# A minibinder at the strand edge of a bacterial dodecin domain

The starting design is a 79-residue minibinder modelled against a bacterial dodecin domain-containing protein, with its third strand paired to a target strand and its first helix lying across the adjoining sheet. All structures and binding effects described here are computational estimates that experiments would have to confirm.

Target sequence: MGKIKAEFVVLEGNSVEITTKLNELLDTFQESGATIKDIKVNYTKEHGFDGFLVAYTIILEVPKEMELEA

Starting binder sequence: SELERMAQELAERARGAPSEEEVKRLAREEVKAAGPSLELKSVKAYREKDKKGREILIVDMNIRADDEPVDLRLRIQLS

A model of the two together, with the target as the first chain:
């Protein structure tokens, strides 16, 4: 079985920008061989005039023979 | 959970930290403050840029949560 890794990710922007950044990151994880096991929104906070800070907890399963870390 | 709450507090404080050394100090402080169920075994902190030049703070932690090992990475977009 693979190894479980947690990523706590804080993104900034309006809702479209944040969704785009999240999807790019998820694509990167999957291209590296990880499986997305769960995604949880931890908090949302207004930031700037019309933007947000959003924190996600992402649970990954990574093959034991590989590390996902950059 | 205690781990998620700790991660949130650390992320908020780390965004304003002036150096990687201060980030590591904050990590030690926040894990200790979260309670005896969490133990920080190691921490690394560094900044990197994504493809669009956005600066990201990376905090890599090995934690024992009720004696279970957890690999936790904070990935914090800096403005």
């Amino acid at each position: 079985m693979g190894k479980i890794k947690a990523e706590f990710v804080v993104l900034e922007g309006n809702s479209v920008e944040i969704t785009t950044k999240l999807n790019e990151l998820l694509d990167t994880f999957q291209e590296s061989g990880a499986t997305i096991k769960d995604i949880k929104v931890n908090y949302t906070k207004e930031h700037g005039f019309d933007g947000f800070l959003v924190a996600y907890t992402i649970i990954l399963e990574v093959p034991k023979e590989m590390e996902l870390e950059a | 959970s205690e781990l998620e709450r700790m991660a949130q507090e650390l992320a908020e404080r780390a965004r304003g930290a002036p150096s990687e050394e201060e980030v590591k100090r904050l990590a030690r402080e926040e894990v200790k403050a979260a309670g005896p169920s969490l133990e920080l075994k190691s921490v690394k902190a560094y900044r990197e840029k994504d493809k669009k030049g956005r600066e990201i703070l990376i905090v890599d932690m090995n934690i024992r949560a009720d004696d279970e090992p957890v690999d936790l990475r904070l990935r914090i977009q800096l403005s």

Binder residues Asp71, Arg73, Arg75 and Gln77 form backbone hydrogen bonds along target Ala6, Phe8 and Val10. The ring of target Phe8 is surrounded by binder Ala7, Ala11 and Leu74. Further out, binder Glu4 and Arg15 form salt bridges with target Lys40 and Glu12, respectively, while binder Lys52 and Arg54 pair with target Glu24.

Each mutant is compared with the template, meaning the best design so far. All substitutions are in the binder, and target residues are identified as such.

## The first helix and the pairing strand

Gln8 to Met is computed to be unfavorable. In the first helix, glutamine rests against target Tyr43, whereas methionine also reaches target Phe8 and Asn42. The wider contact brings no benefit, perhaps because a polar amide suits this margin of the interface better.

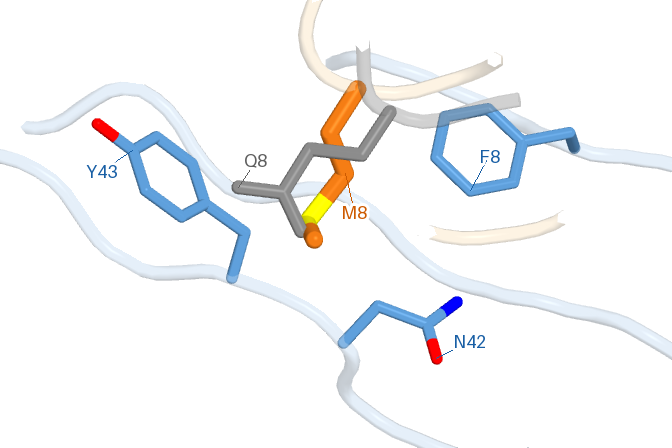
Gln8 to Met is shown with the old side chain in gray, the new one in orange, and target Phe8, Asn42 and Tyr43 in blue. Each close-up shows one of several predicted models, with close polar atoms joined by dashes; only those that persist from model to model count as bonds in the text.

Combining Ala7 to Ile, Arg75 to Phe and Ile76 to Phe is computed to be strongly unfavorable, and the mutant cannot be placed reliably on the target. In the template, Ala7 meets target Phe8, Ile76 meets target Val10, and Arg75 bridges to target Glu7 while lying against target Val9 and Leu25. Crowding and the lost charge are plausible causes, but cannot be separated.

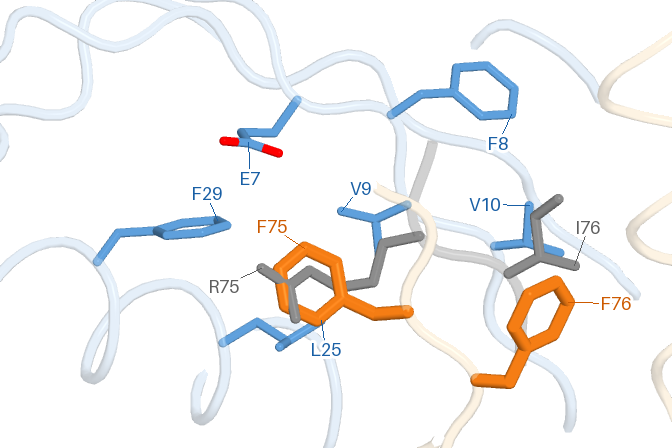
Arg75 to Phe and Ile76 to Phe appear beside target Glu7, Phe8, Val9 and Val10.

The conservative substitution Arg15 to Lys is computed to be unfavorable. Lysine keeps the salt bridge from the helix to target Glu12 but loses contact with target Leu53, suggesting that arginine's length and flat guanidinium group offer something beyond charge.

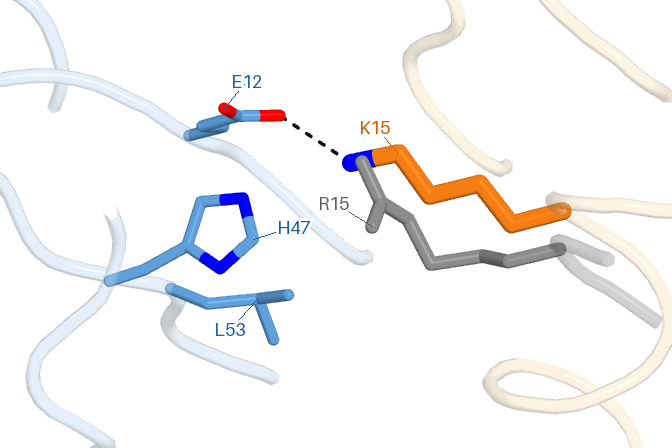
Arg15 to Lys is shown with target Glu12, His47 and Leu53.

Near the start of the helix, Glu4 to Ile is computed to be unfavorable. Isoleucine leans on target Phe8, but this hydrophobic contact apparently does not repay the loss of glutamate's salt bridge with target Lys40.

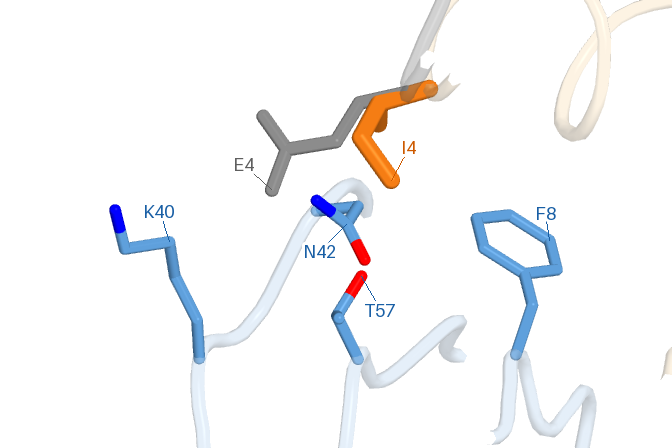
Glu4 to Ile appears among target Phe8, Lys40, Asn42 and Thr57.

A mutant joining Glu4 to Ile with Arg15 to His and Arg54 to Ala is computed to be strongly unfavorable, with no dependable binding arrangement. The original side chains form salt bridges with target Lys40, Glu12 and Glu24, respectively. Removing charges at such scattered points may leave too little to orient the binder.

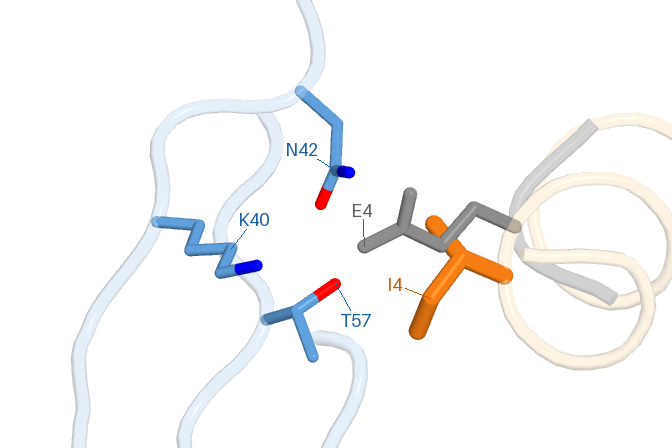
Glu4 to Ile is drawn with target Lys40, Asn42 and Thr57.

## The binder's sheet and the surroundings of target Phe8

Ile58 to Leu, in the second strand, is computed to be favorable, and this mutant becomes the template. Neither side chain touches the target consistently, so the contacts do not explain the gain; better packing within the binder is one possibility.

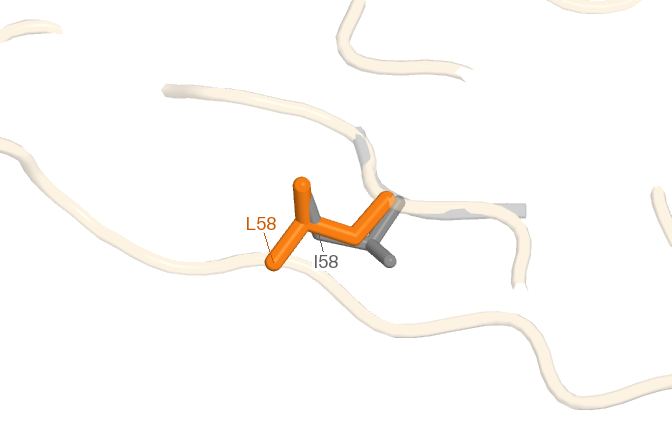
Ile58 to Leu is shown with no target residue close enough to draw.

Together, Leu72 to Val, Ile76 to Met and Ser79 to Asn are computed to be unfavorable. The shorter valine only grazes target Ala6, where leucine sits firmly. Methionine still meets target Val10, and position 79 remains marginal. Ala11 also loses contact with target Phe8, and Gln77 with target Glu12, suggesting a looser fit despite a new hydrogen bond from Glu4 to target Thr57.

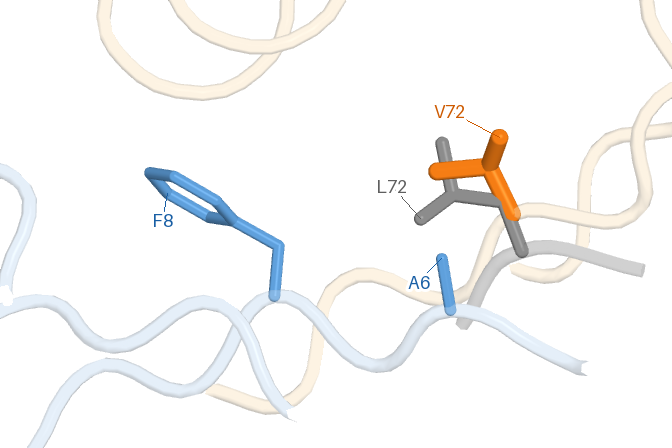
Leu72 to Val appears beside target Ala6 and Phe8.

On its own, Ala7 to Gly is computed to be strongly unfavorable. The alanine methyl group presses against target Phe8, which glycine scarcely reaches. Glycine also tends to destabilize helices, so the penalty may reflect both lost packing and a less stable first helix.

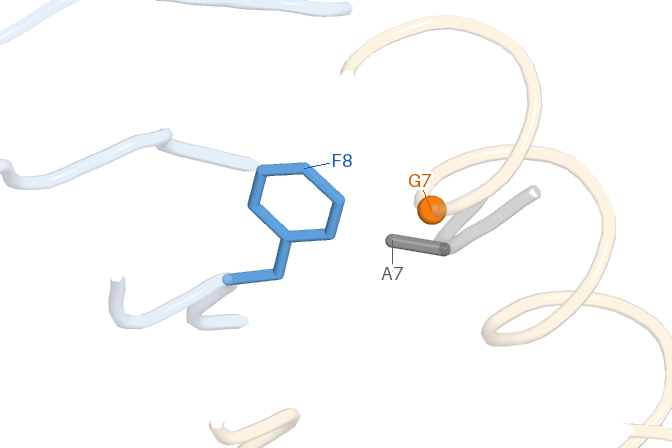
Ala7 to Gly is shown next to target Phe8.

The combination of Pro18 to Lys, Asp66 to Asn and Leu74 to Val is computed to be roughly neutral and is not retained. Loop positions 18 and 66 make no lasting target contact, and valine preserves the packing against target Phe8. Glu4 gains a hydrogen bond to target Thr57 while Ile76 withdraws from target Val10, changes that may offset each other.

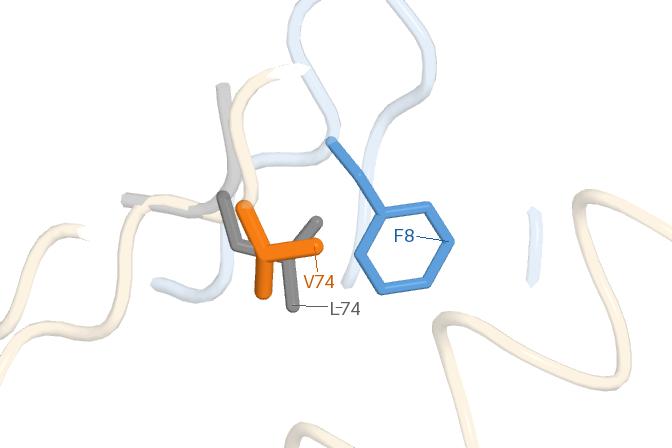
Leu74 to Val is drawn with target Phe8.

Repeated on the Leu58 template, Arg15 to Lys is again computed to be unfavorable. The salt bridge to target Glu12 survives and the contact with target Leu53 disappears, as before. A new bridge between Lys51 and target Glu31 evidently does not compensate.

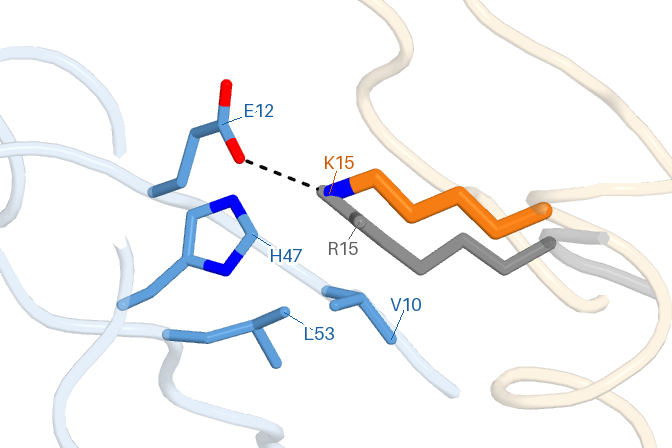
Arg15 to Lys appears with target Val10, Glu12, His47 and Leu53.

Gln8 to Met, on the same template, is also computed to be unfavorable. Methionine again extends the contact with target Tyr43 to target Phe8 and Asn42, and binder Glu12 now rests on that tyrosine too. The added contacts do not account for the penalty.

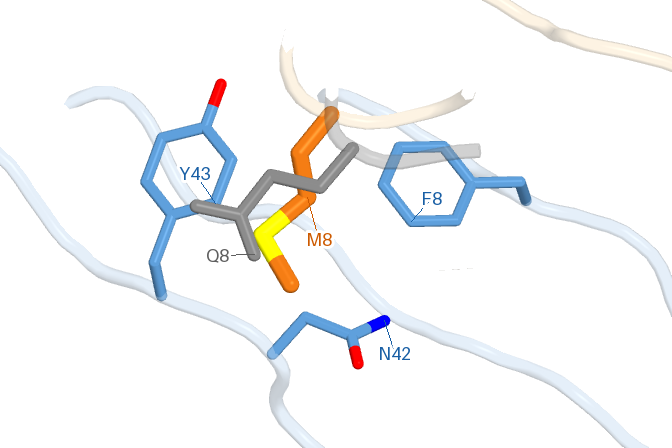
Gln8 to Met is shown among target Phe8, Asn42 and Tyr43.

A mutant carrying Glu39 to Arg, Tyr46 to Arg and Leu74 to Val is computed to be favorable, and all three substitutions enter the template. In the first strand, Arg39 has no persistent target contact and Arg46 merely brushes target Glu69, while Val74 stays against target Phe8. Glu4 gains the hydrogen bond to target Thr57, although Ala11 and Ile76 lose their packing on the target. Added positive charge may suit this acidic target, but no single substitution can be credited.

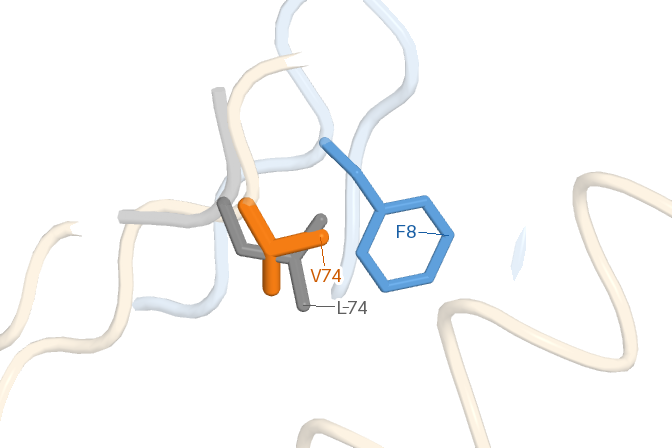
Leu74 to Val appears beside target Phe8.

## The strand pairing around target Val10

Introducing Arg15 to Val, Leu72 to Ile and Arg75 to Pro is computed to be strongly unfavorable and yields no trustworthy model of the complex. Proline lacks the amide hydrogen that Arg75 contributes to backbone pairing with target Phe8 and Val10, and it cannot bridge to target Glu7. A disrupted strand is a likely cause, though losing the charge opposite target Glu12 or altering the fit at target Ala6 may contribute.

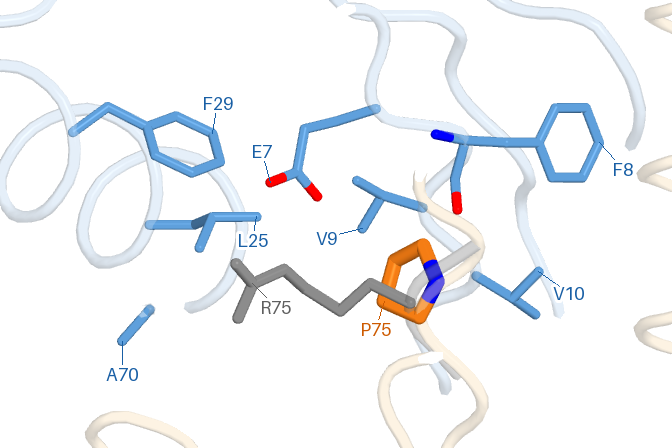
Arg75 to Pro, laid onto the earlier design's pose, is shown with target Glu7, Phe8, Val9 and Val10.

Gln8 to Arg, Arg75 to Lys and Gln77 to Pro are jointly computed to be strongly unfavorable, leaving the binder's position uncertain. In the template, Gln77 pairs with the backbone of target Val10 and hydrogen bonds to target Glu12 and Lys21. Proline probably disturbs this end of the strand, although the changes facing target Tyr43 and Glu7 may share the blame.

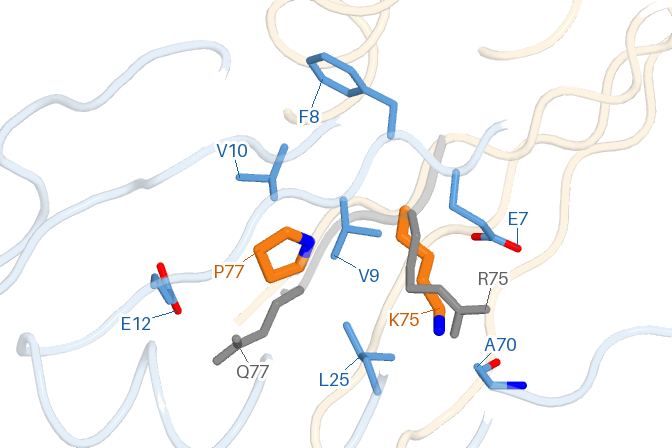
Arg75 to Lys and Gln77 to Pro appear along target Glu7, Phe8, Val9, Val10 and Glu12.

The mutant with Gln8 to Arg, Asp66 to Gly and Gln77 to Asn is computed to be unfavorable. Arg8 still meets target Tyr43, and position 66 remains uninvolved. Asn77 keeps the backbone pairing and touches target Leu11, but lacks glutamine's contacts with target Glu12 and Lys21. Elsewhere, Ser79 gains a hydrogen bond to target Lys21 and Arg15 leaves target Leu53. The shorter amide is a plausible cause, though it is not tested alone.

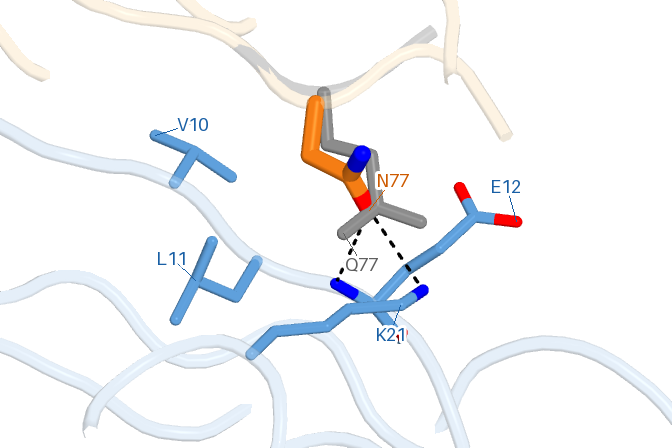
Gln77 to Asn is drawn with target Val10, Leu11, Glu12 and Lys21.

## The rim of the interface and the target's C-terminal tail

Changing binder Glu12 to Trp is computed to be unfavorable. This helix position trades a hydrogen bond to target Tyr43 for packing against target Tyr43 and Leu53. Arg15 loses its own contact with that leucine, so the indole may displace a neighbor as well as remove a polar interaction.

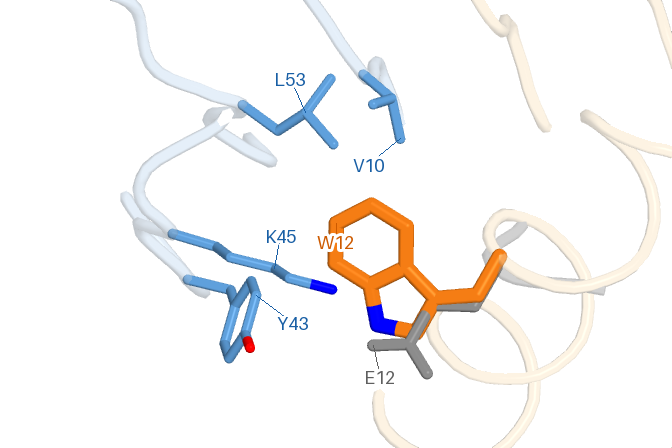
Binder Glu12 to Trp appears among target Val10, Tyr43, Lys45 and Leu53.

Binder Glu12 to Asp, combined with Glu48 to Ala and Ile56 to Val, is computed to be favorable and gives a new template. Asp12 hardly reaches target Tyr43, while Ala48 and Val56, in the first and second strands, lightly touch target Ala70. Leu58 now packs against that terminal alanine, and Lys51 and Lys52 settle onto target Thr28 and Glu24. Smaller side chains may allow a closer approach here. The hydrogen bond to target Tyr43 and the Arg15 contact with target Leu53 are lost again, so neither seems essential or sufficient to explain the earlier penalties.

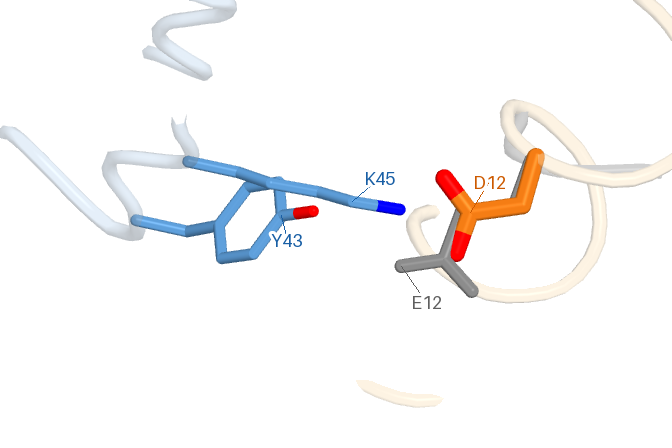
Binder Glu12 to Asp is shown with target Tyr43 and Lys45.

Asp66 to Asn alone is computed to be essentially neutral, and the template is unchanged. Neither residue engages the target steadily from this loop, and a new salt bridge between Asp12 and target Lys45 brings no evident benefit.

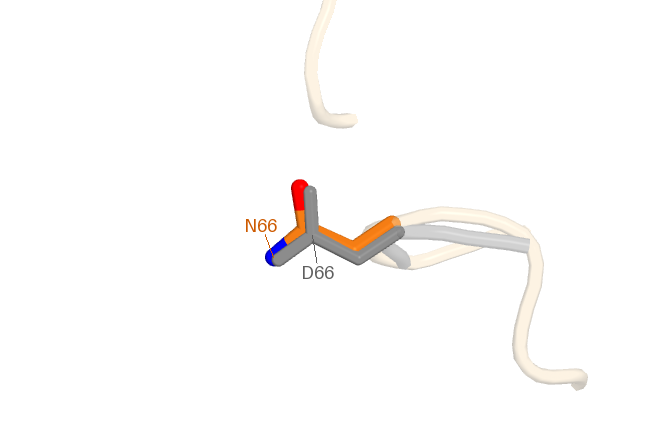
Asp66 to Asn appears with no target residue near enough to draw.

Taken together, Lys49 to Gly, Lys52 to Leu and Val74 to Leu are computed to be strongly unfavorable. Leu52 gives up the salt bridge with target Glu24, and Gly49 loses a faint contact with target Ala70, while Leu74 still meets target Phe8. Arg73 and Arg75 lose hydrogen bonds to the backbone of target Glu69, and Glu4 shifts from target Thr57 to Asn42. Since earlier templates accommodate Leu74, the lost lysines and a flexible glycine within a strand are the likelier causes.

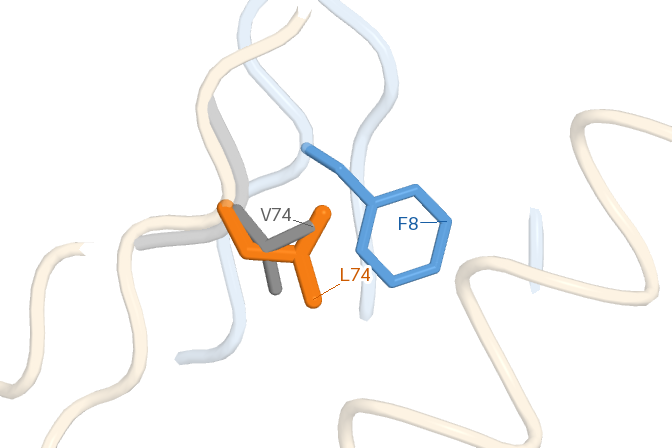
Val74 to Leu is drawn beside target Phe8.

## The interface as a whole

The best design carries Glu12 to Asp, Glu39 to Arg, Tyr46 to Arg, Glu48 to Ala, Ile56 to Val, Ile58 to Leu and Leu74 to Val. It is computed to be far more favorable than the starting design, and its interface is predicted with confidence.

Final binder sequence: SELERMAQELADRARGAPSEEEVKRLAREEVKAAGPSLRLKSVKARRAKDKKGREVLLVDMNIRADDEPVDLRVRIQLS

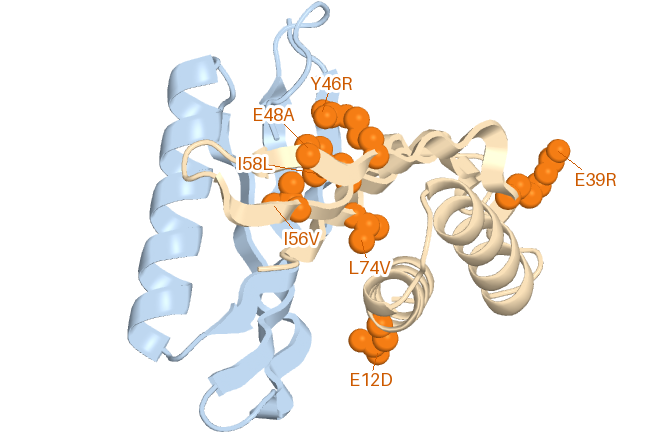
The final complex is shown with the target in pale blue, the binder in pale orange, and side chains that differ from the start as orange spheres.

The predictions favor a binder whose strand, from Asp71 to Gln77, pairs without interruption along target Ala6, Phe8 and Val10. Leucine at 72, arginine at 75 and glutamine at 77 appear to supply the necessary reach, although each is changed only in combination. Target Phe8 is well served by the methyl group of Ala7 and an aliphatic residue at 74. Around this core, the preferred side chains are polar: glutamate at 4 facing target Lys40, glutamine at 8 against target Tyr43, arginine at 15 facing target Glu12, and probably basic residues at 52 and 54 facing target Glu24.

The predictions disfavor glycine at 7, lysine at 15, hydrophobic replacements at 4, 8 and 12, and combinations that put proline or phenylalanine into the pairing strand. The computed gains come with substitutions mostly in the binder's sheet, including modest changes in size and added positive charge, which leave the strand pairing and the main salt bridges intact.